The target is coenzyme PQQ synthesis protein D (PqqD) from Micrococcaceae: MRKNTTRTVEAGDVFQPSPKITFNVDDDGVTVFDARGGTYWRGNATAADVMAAIEQNLQVGDVVDKISESYGVDPHRVRRDVHALIGELQQSGIIRRVSL

The starting binder is a nanobody, numbered sequentially along its chain: QVQLQESGGGTVQPGGSLKLSCSAAPESGIIIDLMGWFRQAPGQEREFVAGIDLRTGITYYADSVKGRFTISRDNAMNAVYLQMNSVKAEDTAVYYCAAFVVDYSGLGGSATRYWGQGTQVTVSS

Folding the sequences together gives this model.
Amino acid sequence: MRKNTTRTVEAGDVFQPSPKITFNVDDDGVTVFDARGGTYWRGNATAADVMAAIEQNLQVGDVVDKISESYGVDPHRVRRDVHALIGELQQSGIIRRVSL
Amino acid sequence: QVQLQESGGGTVQPGGSLKLSCSAAPESGIIIDLMGWFRQAPGQEREFVAGIDLRTGITYYADSVKGRFTISRDNAMNAVYLQMNSVKAEDTAVYYCAAFVVDYSGLGGSATRYWGQGTQVTVSS
């Protein structure tokens, strides 16, 4: 049974990949594999950009701004999609929130 | 839906070798993204052993088997193999073939896992 220990993703949050997570980026997107739990996840090119920003320790708000600017898309829609993605990745154990 | 059939299990001496095979029969329209092997010893949780991404050929291994086990594929046969070398007593387990099918939504998606019925590997001196 999964515990619901996650709080809502906020603009000031910073995430990092969980230990022993392997991910690979190519022109079409990103694949993520967690050998511990045997979890496989695949994302598109936008998800790959989000993962790259997470690796750079950017705050979620900065990730949203970077993606919105790069694609010329409404920041409110990008925020919703990025927050949903980060929430899914956190719940799957692929990424974890970092305490400053 | 994906049907999986394992073969090749049996008894092997410590330091010996054994090769497991798994073939997949996905239903029409189902694309398998990754296949691999898990194992479960008595009193323990099922643990990942090895996997191979069927699109890219990228392989994954648990730390406990790196350098001893090799996963390979035959995409024409929808099959994967696990070559087990230098086996140890702690490799004794039921080995399960697994297939991963991604359910895409939004920016990406997690895979649903499909399991075979398992094949016993026993390392006995």

The site centers on target strands carrying T22, N24, F33 and G38 through G43, with D26 and N44 in adjoining loops and D81, L85, E88 and S92 on a helical surface. The binder's CDR3 pairs backbone to backbone with target Y40, R42 and N44, while side chains from all three CDRs gather around Y40. All structures and binding changes here are computed predictions, not laboratory measurements. Each round starts from the best design so far, called the reference.

## Round 1

Problem: Binder R55, in CDR2, forms a salt bridge with target D26 but lies near the positive target R42. What does R to K at position 55 do?

Solution: Predicted binding is about the same, so the reference stays. Lysine loses the salt bridge and remains near R42, suggesting that this bridge is dispensable in the starting design.

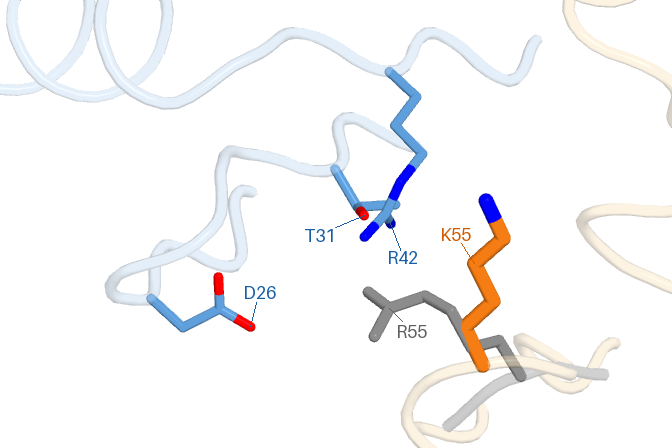
R to K at position 55, with the old side chain gray, the new one orange, and target D26, T31 and R42 blue. Dashes in these pictures mark polar contacts in a single prediction; the discussion ignores those that don't recur across predictions.

## Round 2

Problem: Binder Y60, in CDR2, hydrogen bonds to target N24 and rests against target F33. How does Y to D at position 60 fare?

Solution: The swap is predicted to impair binding and is dropped. Aspartate still touches F33 but loses the hydrogen bond, and a short, charged group probably suits that ring poorly.

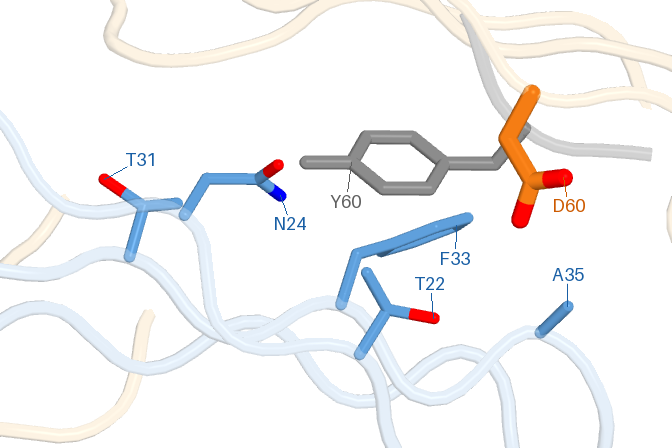
Y to D at position 60, with target N24 and F33.

## Round 3

Problem: What if the same tyrosine, beside target N24 and F33, gets a larger ring through Y to W at position 60?

Solution: Modelled binding hardly moves, and tyrosine stays. Tryptophan covers target T31 and F33, while both it and binder I58 lose contact with N24. Aromatic packing may make up for the missing hydrogen bond.

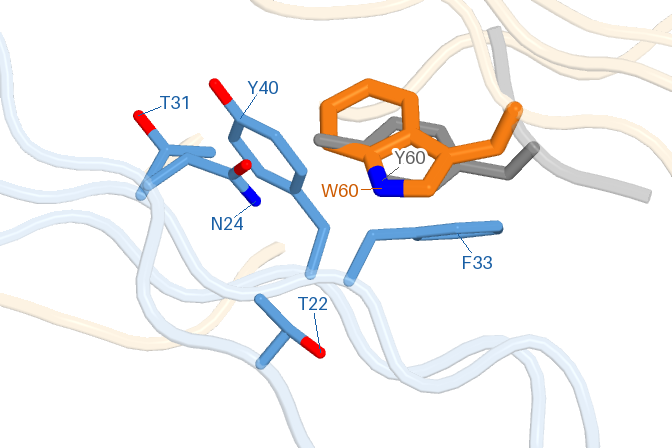
Y to W at position 60, with target N24, T31 and F33.

## Round 4

Problem: In CDR3, F100 touches target Y40, V102 touches target Y40 and R42, and S110 only grazes the target. What follows from F to M at position 100, V to L at position 102 and S to E at position 110?

Solution: Together they leave predicted binding about level, and none is kept. M100 and L102 retain the old partners, while E110 meets target T39 and hydrogen bonds to target S92. Binder Y60 loses its hydrogen bond, so gains and losses may cancel.

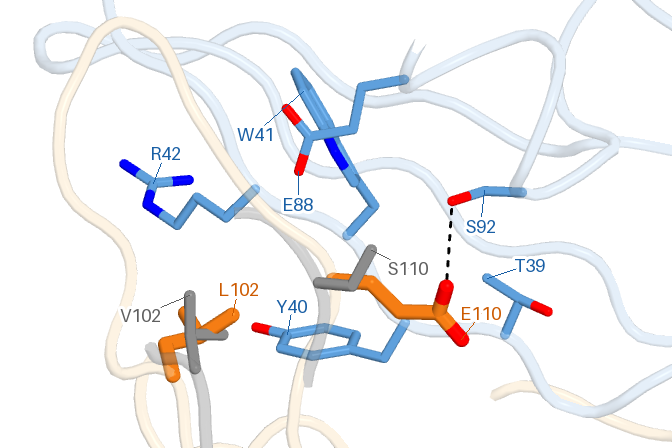
S to E at position 110 and V to L at position 102, with target T39, Y40, R42 and S92.

## Round 5

Problem: How does Y to R at position 60 compare with the tyrosine that contacts target N24 and F33?

Solution: Arginine is predicted to impair binding and is discarded. It reaches F33 without bonding to N24. Tryptophan lost that bond at no evident cost, so the missing ring or added charge is the likelier cause.

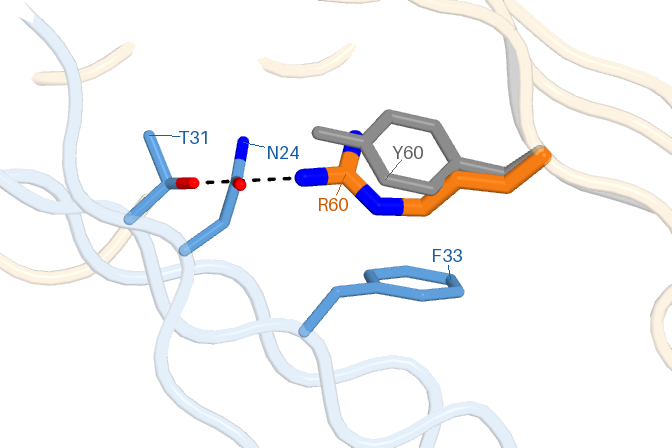
Y to R at position 60, with target N24, T31 and F33 and the old binder overlaid on the new pose.

## Round 6

Problem: Binder G108, in CDR3, only brushes target W41, R42, G43 and E88. What comes of G to Y at position 108?

Solution: No clear change in binding is predicted, so glycine remains. The ring lies against target W41, L85 and E88, but binder L107 loses target T46, perhaps offsetting the gain.

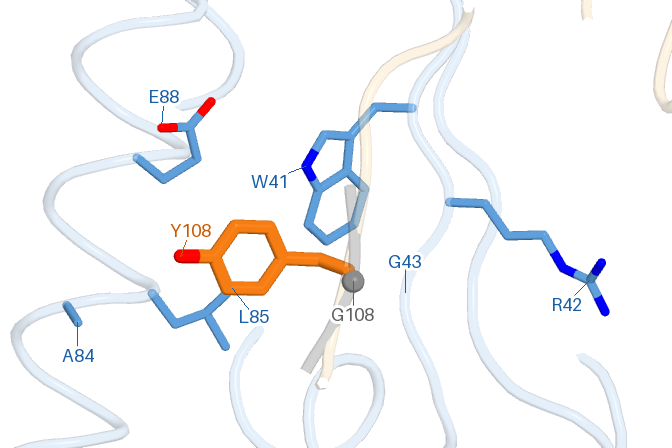
G to Y at position 108, with target W41, L85 and E88.

## Round 7

Problem: Binder D33, in CDR1, touches target Y40. In CDR3, L107 lies against target N44, T46, D81 and L85, and G109 pairs with the backbone of target R42. What do D to L at position 33, L to V at position 107 and G to D at position 109 do?

Solution: The combination is predicted to impair binding and is set aside. The backbone bonds survive and L33 adds contact with R42, but V107 trades T46 and D81 for target A47, and D109 sits near target E88. Reduced packing or repulsion between the acids could be responsible, though no swap is isolated.

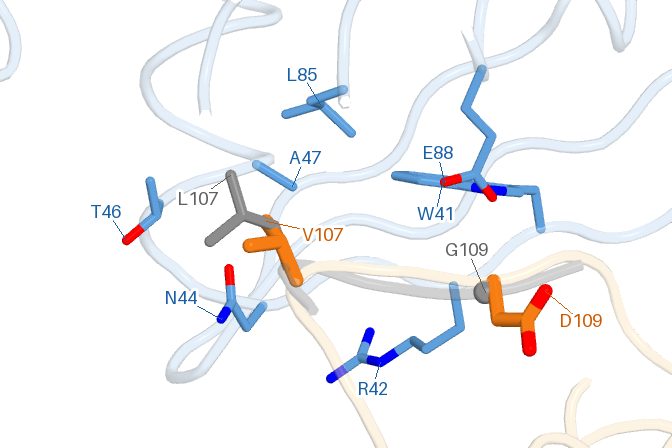
L to V at position 107 and G to D at position 109, with target R42, N44, L85 and E88.

## Round 8

Problem: Binder G108 makes only glancing contact around target W41. What about G to A at position 108?

Solution: Predicted binding holds steady, and the reference is unchanged. The methyl group touches W41. As with tyrosine, added contact here seems to count for little.

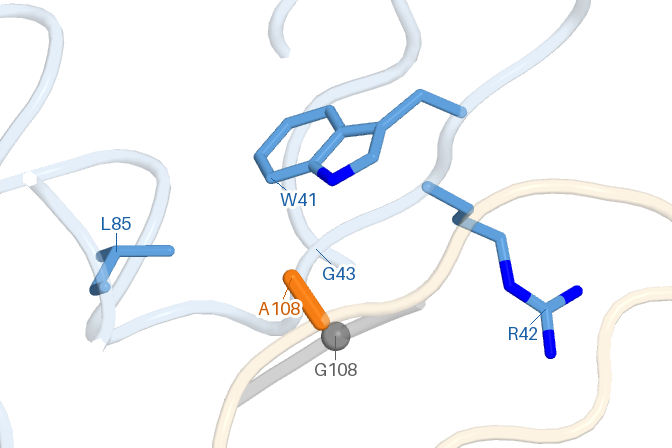
G to A at position 108, with target W41 and L85.

## Round 9

Problem: Binder L34, in CDR1, sits against target Y40. What is the effect of L to E at position 34?

Solution: It is predicted to impair binding severely, so leucine stays. The variant cannot be placed reliably on the target, leaving its contacts unknown. Burying a charge beside the aromatic ring is a plausible cost.

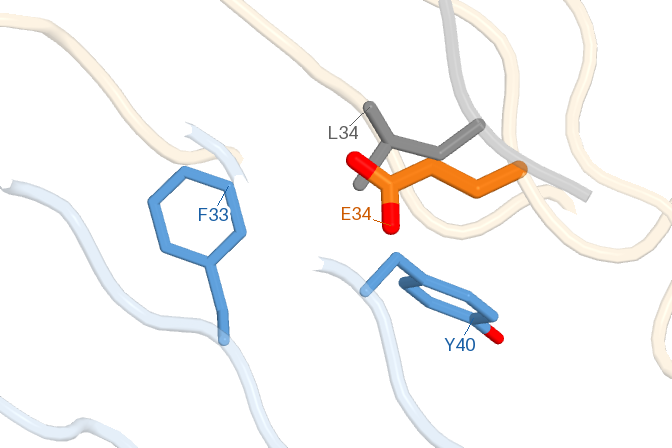
L to E at position 34, with target F33 and Y40.

## Round 10

Problem: Binder R55 pairs with target D26, L107 lies against target N44 and the helices, and S110 makes little contact. What happens with R to I at position 55, L to Y at position 107 and S to L at position 110?

Solution: This set is predicted to improve binding and becomes the reference. I55 gives up the salt bridge and touches target R42, which now pairs with binder D53. Y107 keeps the backbone bond to N44 and covers target T46, A47, D81 and L85, while L110 meets target T39 and W41. Fuller packing may explain the gain, but no single swap can be credited.

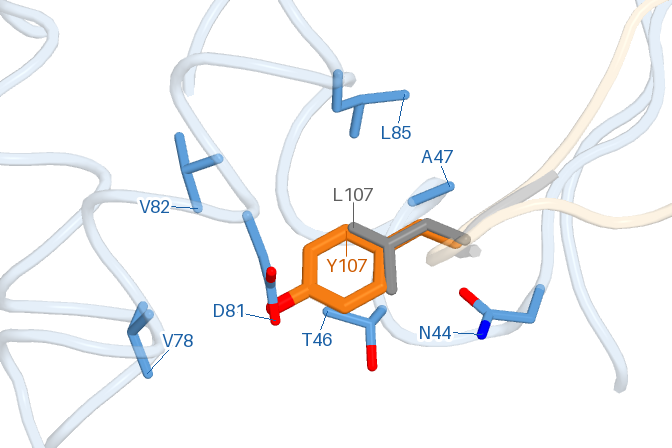
L to Y at position 107, with target N44, T46, A47, D81 and L85.

## Round 11

Problem: Binder I55 now rests on target R42. What does the reversal, I to R at position 55, bring?

Solution: Restoring arginine is predicted to improve binding, and it is carried forward. The bridge to target D26 returns, binder D53 loses its bridge to R42, and binder L110 reaches target S92. Pairing with D26 apparently outweighs the nearby positive charge, and the previous gain likely came from one or both CDR3 swaps.

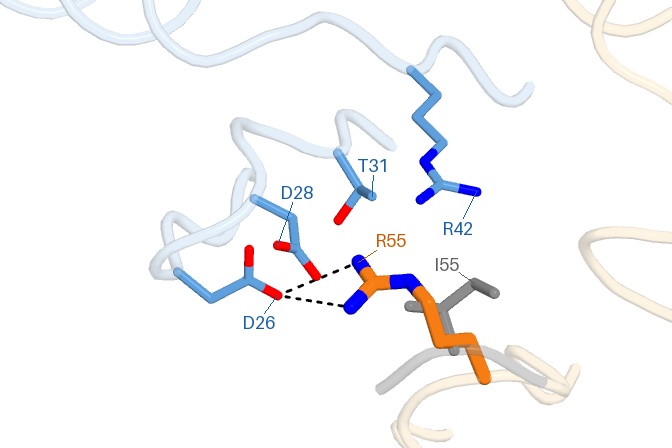
I to R at position 55, with target D26 and R42.

## Round 12

Problem: Binder F100 lies against target G38 and Y40. How does F to T at position 100 turn out?

Solution: Threonine is predicted to impair binding greatly and is not kept. It only skims target R42, and the binder shifts, bringing its F48 and Y60 onto Y40. A small polar residue probably cannot support the original packing.

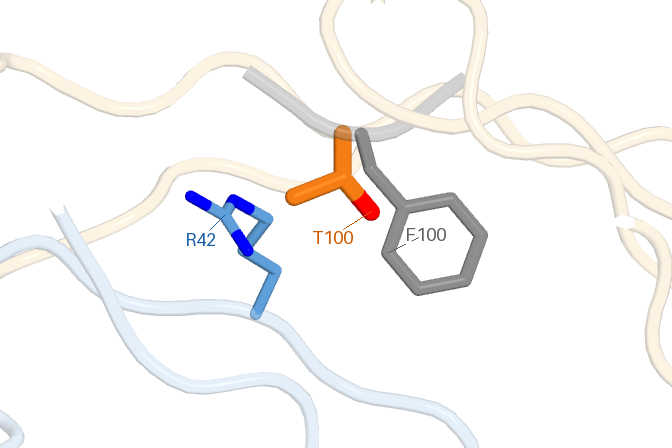
F to T at position 100, with target R42 and the old binder overlaid on the new pose.

## Round 13

Problem: Binder D33 touches target Y40 and now forms a salt bridge with target R42, whose backbone pairs with binder G109. Binder Y60 contacts target T22, N24 and F33. What results from D to L at position 33, Y to T at position 60 and G to E at position 109?

Solution: The three are predicted to impair binding sharply, and all are dropped. No dependable arrangement emerges. Losing the ring at 60 or adding an acid near target E88 would fit earlier rounds, but the effects cannot be separated.

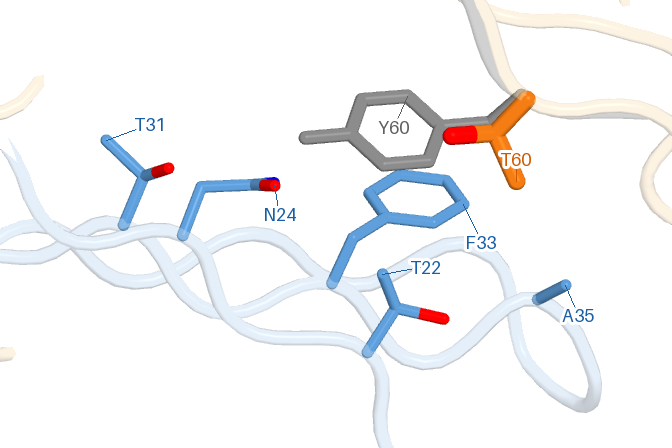
Y to T at position 60, overlaid on the earlier pose, with target T22, N24 and F33.

## Round 14

Problem: Binder L34 now touches both target F33 and Y40. What does L to Y at position 34 do?

Solution: Leucine is retained, because tyrosine is predicted to impair binding heavily. It touches the same rings, but the salt bridges from binder D33 and R55 disappear. Its bulk may disturb the surrounding fit.

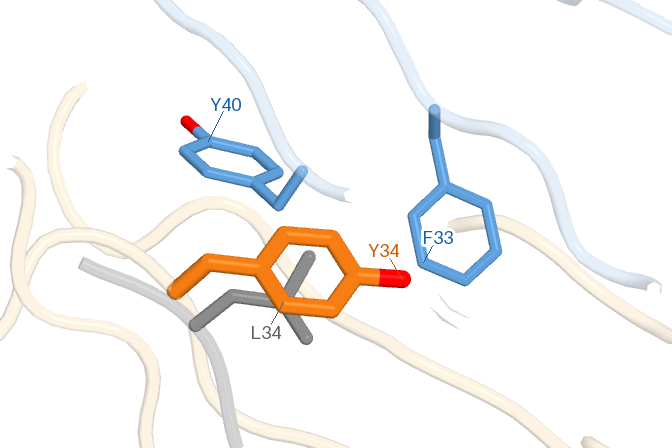
L to Y at position 34, with target F33 and Y40.

## Round 15

Problem: Binder D33 contacts target Y40 and pairs with target R42. How does D to H at position 33 compare?

Solution: Computed binding is much the same, and aspartate stays. Histidine keeps the Y40 contact without the salt bridge, which therefore seems optional.

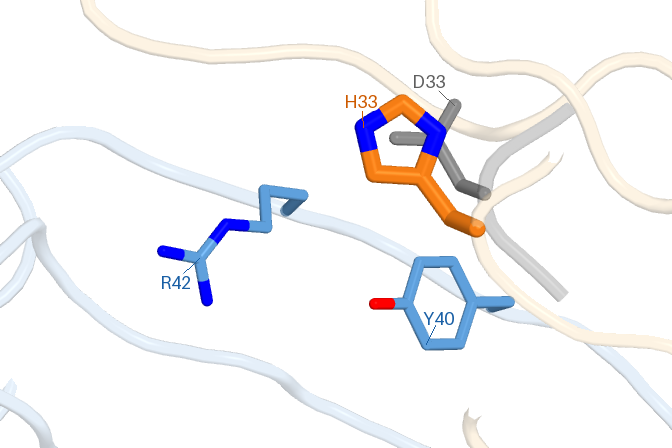
D to H at position 33, with target Y40 and R42.

## Round 16

Problem: Binder G109 shares a backbone hydrogen bond with target R42. What follows from G to I at position 109?

Solution: The swap is predicted to impair binding by a wide margin and is discarded. The backbone bond persists, binder Y104 loses R42, and binder D63 gains a salt bridge with target K20. These contacts hardly explain so large a loss, though the loop may need glycine's small size or flexibility.

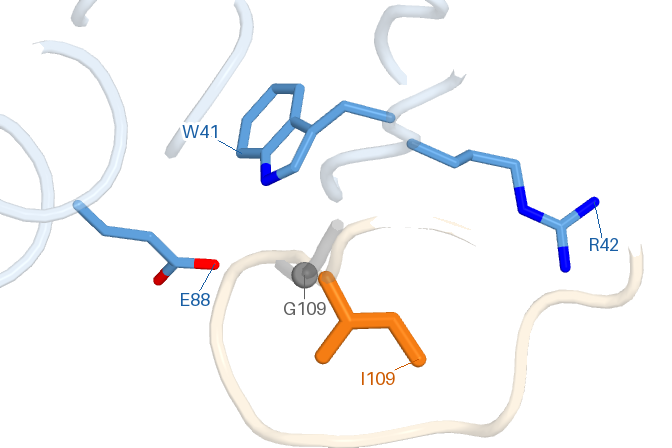
G to I at position 109, with target W41, R42 and E88.

## Round 17

Problem: With binder F100 against target G38 and Y40, what comes of F to L at position 100?

Solution: Leucine is predicted to improve binding and joins the reference. It keeps Y40 and releases G38, while binder Y107 gains packing against target N44. Leucine may fit more easily than phenylalanine while supplying hydrophobic bulk that threonine lacks.

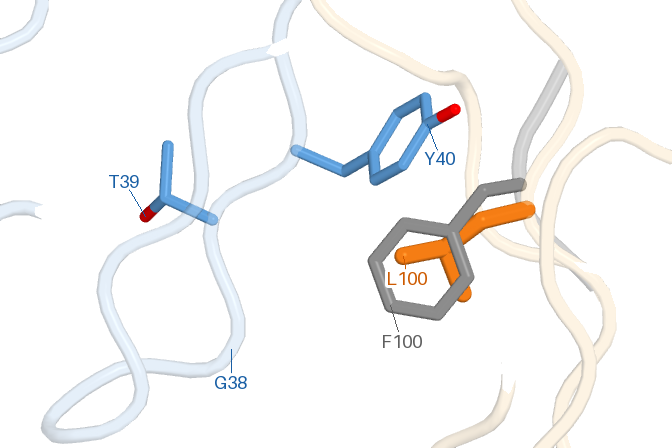
F to L at position 100, with target G38, T39 and Y40.

## Round 18

Problem: Binder Y60 now rests on target T22 and F33 without bonding to N24. What does Y to G at position 60 do?

Solution: Removing the side chain is predicted to impair binding drastically, so tyrosine stays. No trustworthy placement remains to inspect, but the result supports a need for aromatic packing here.

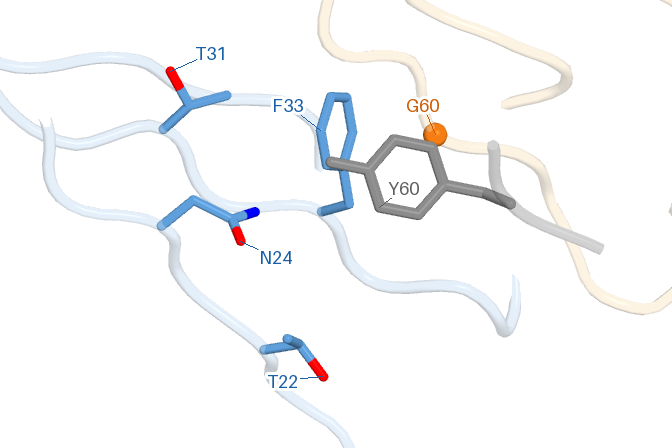
Y to G at position 60, with target T22, N24 and F33.

## The resulting design

The best design overall is: QVQLQESGGGTVQPGGSLKLSCSAAPESGIIIDLMGWFRQAPGQEREFVAGIDLRTGITYYADSVKGRFTISRDNAMNAVYLQMNSVKAEDTAVYYCAALVVDYSGYGGLATRYWGQGTQVTVSS

It carries F to L at position 100, L to Y at position 107 and S to L at position 110. Together these are predicted to improve binding greatly over the start, with moderate confidence in the modelled interface.

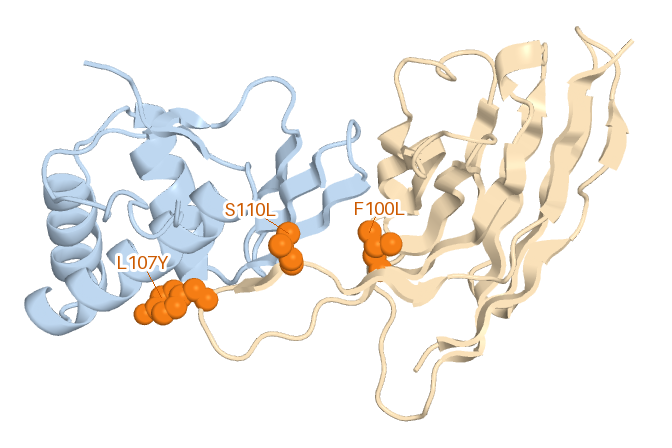
The final complex, with the target pale blue, the binder pale orange and the side chains that differ from the start as orange spheres.

## What the target wants

The predictions favor a CDR3 whose backbone pairs with target N44, R42 and Y40 through binder positions 107, 109 and 111, with glycine at 109. They favor Y107 and L110 as a pair, the first covering target T46 and L85 and hydrogen bonding to target D81, the second lying against target W41 and S92.

Around target F33 and Y40, they favor leucine at binder positions 34 and 100 and an aromatic ring at 60. Arginine at 55, facing target D26, is preferred to isoleucine. Binder position 33 tolerates histidine and 108 tolerates alanine or tyrosine, without gain.

The predictions argue against glutamate or tyrosine at 34, a charged residue or glycine at 60, threonine at 100 and isoleucine at 109. Acids at 109 are also suspect, though they appear only alongside other swaps.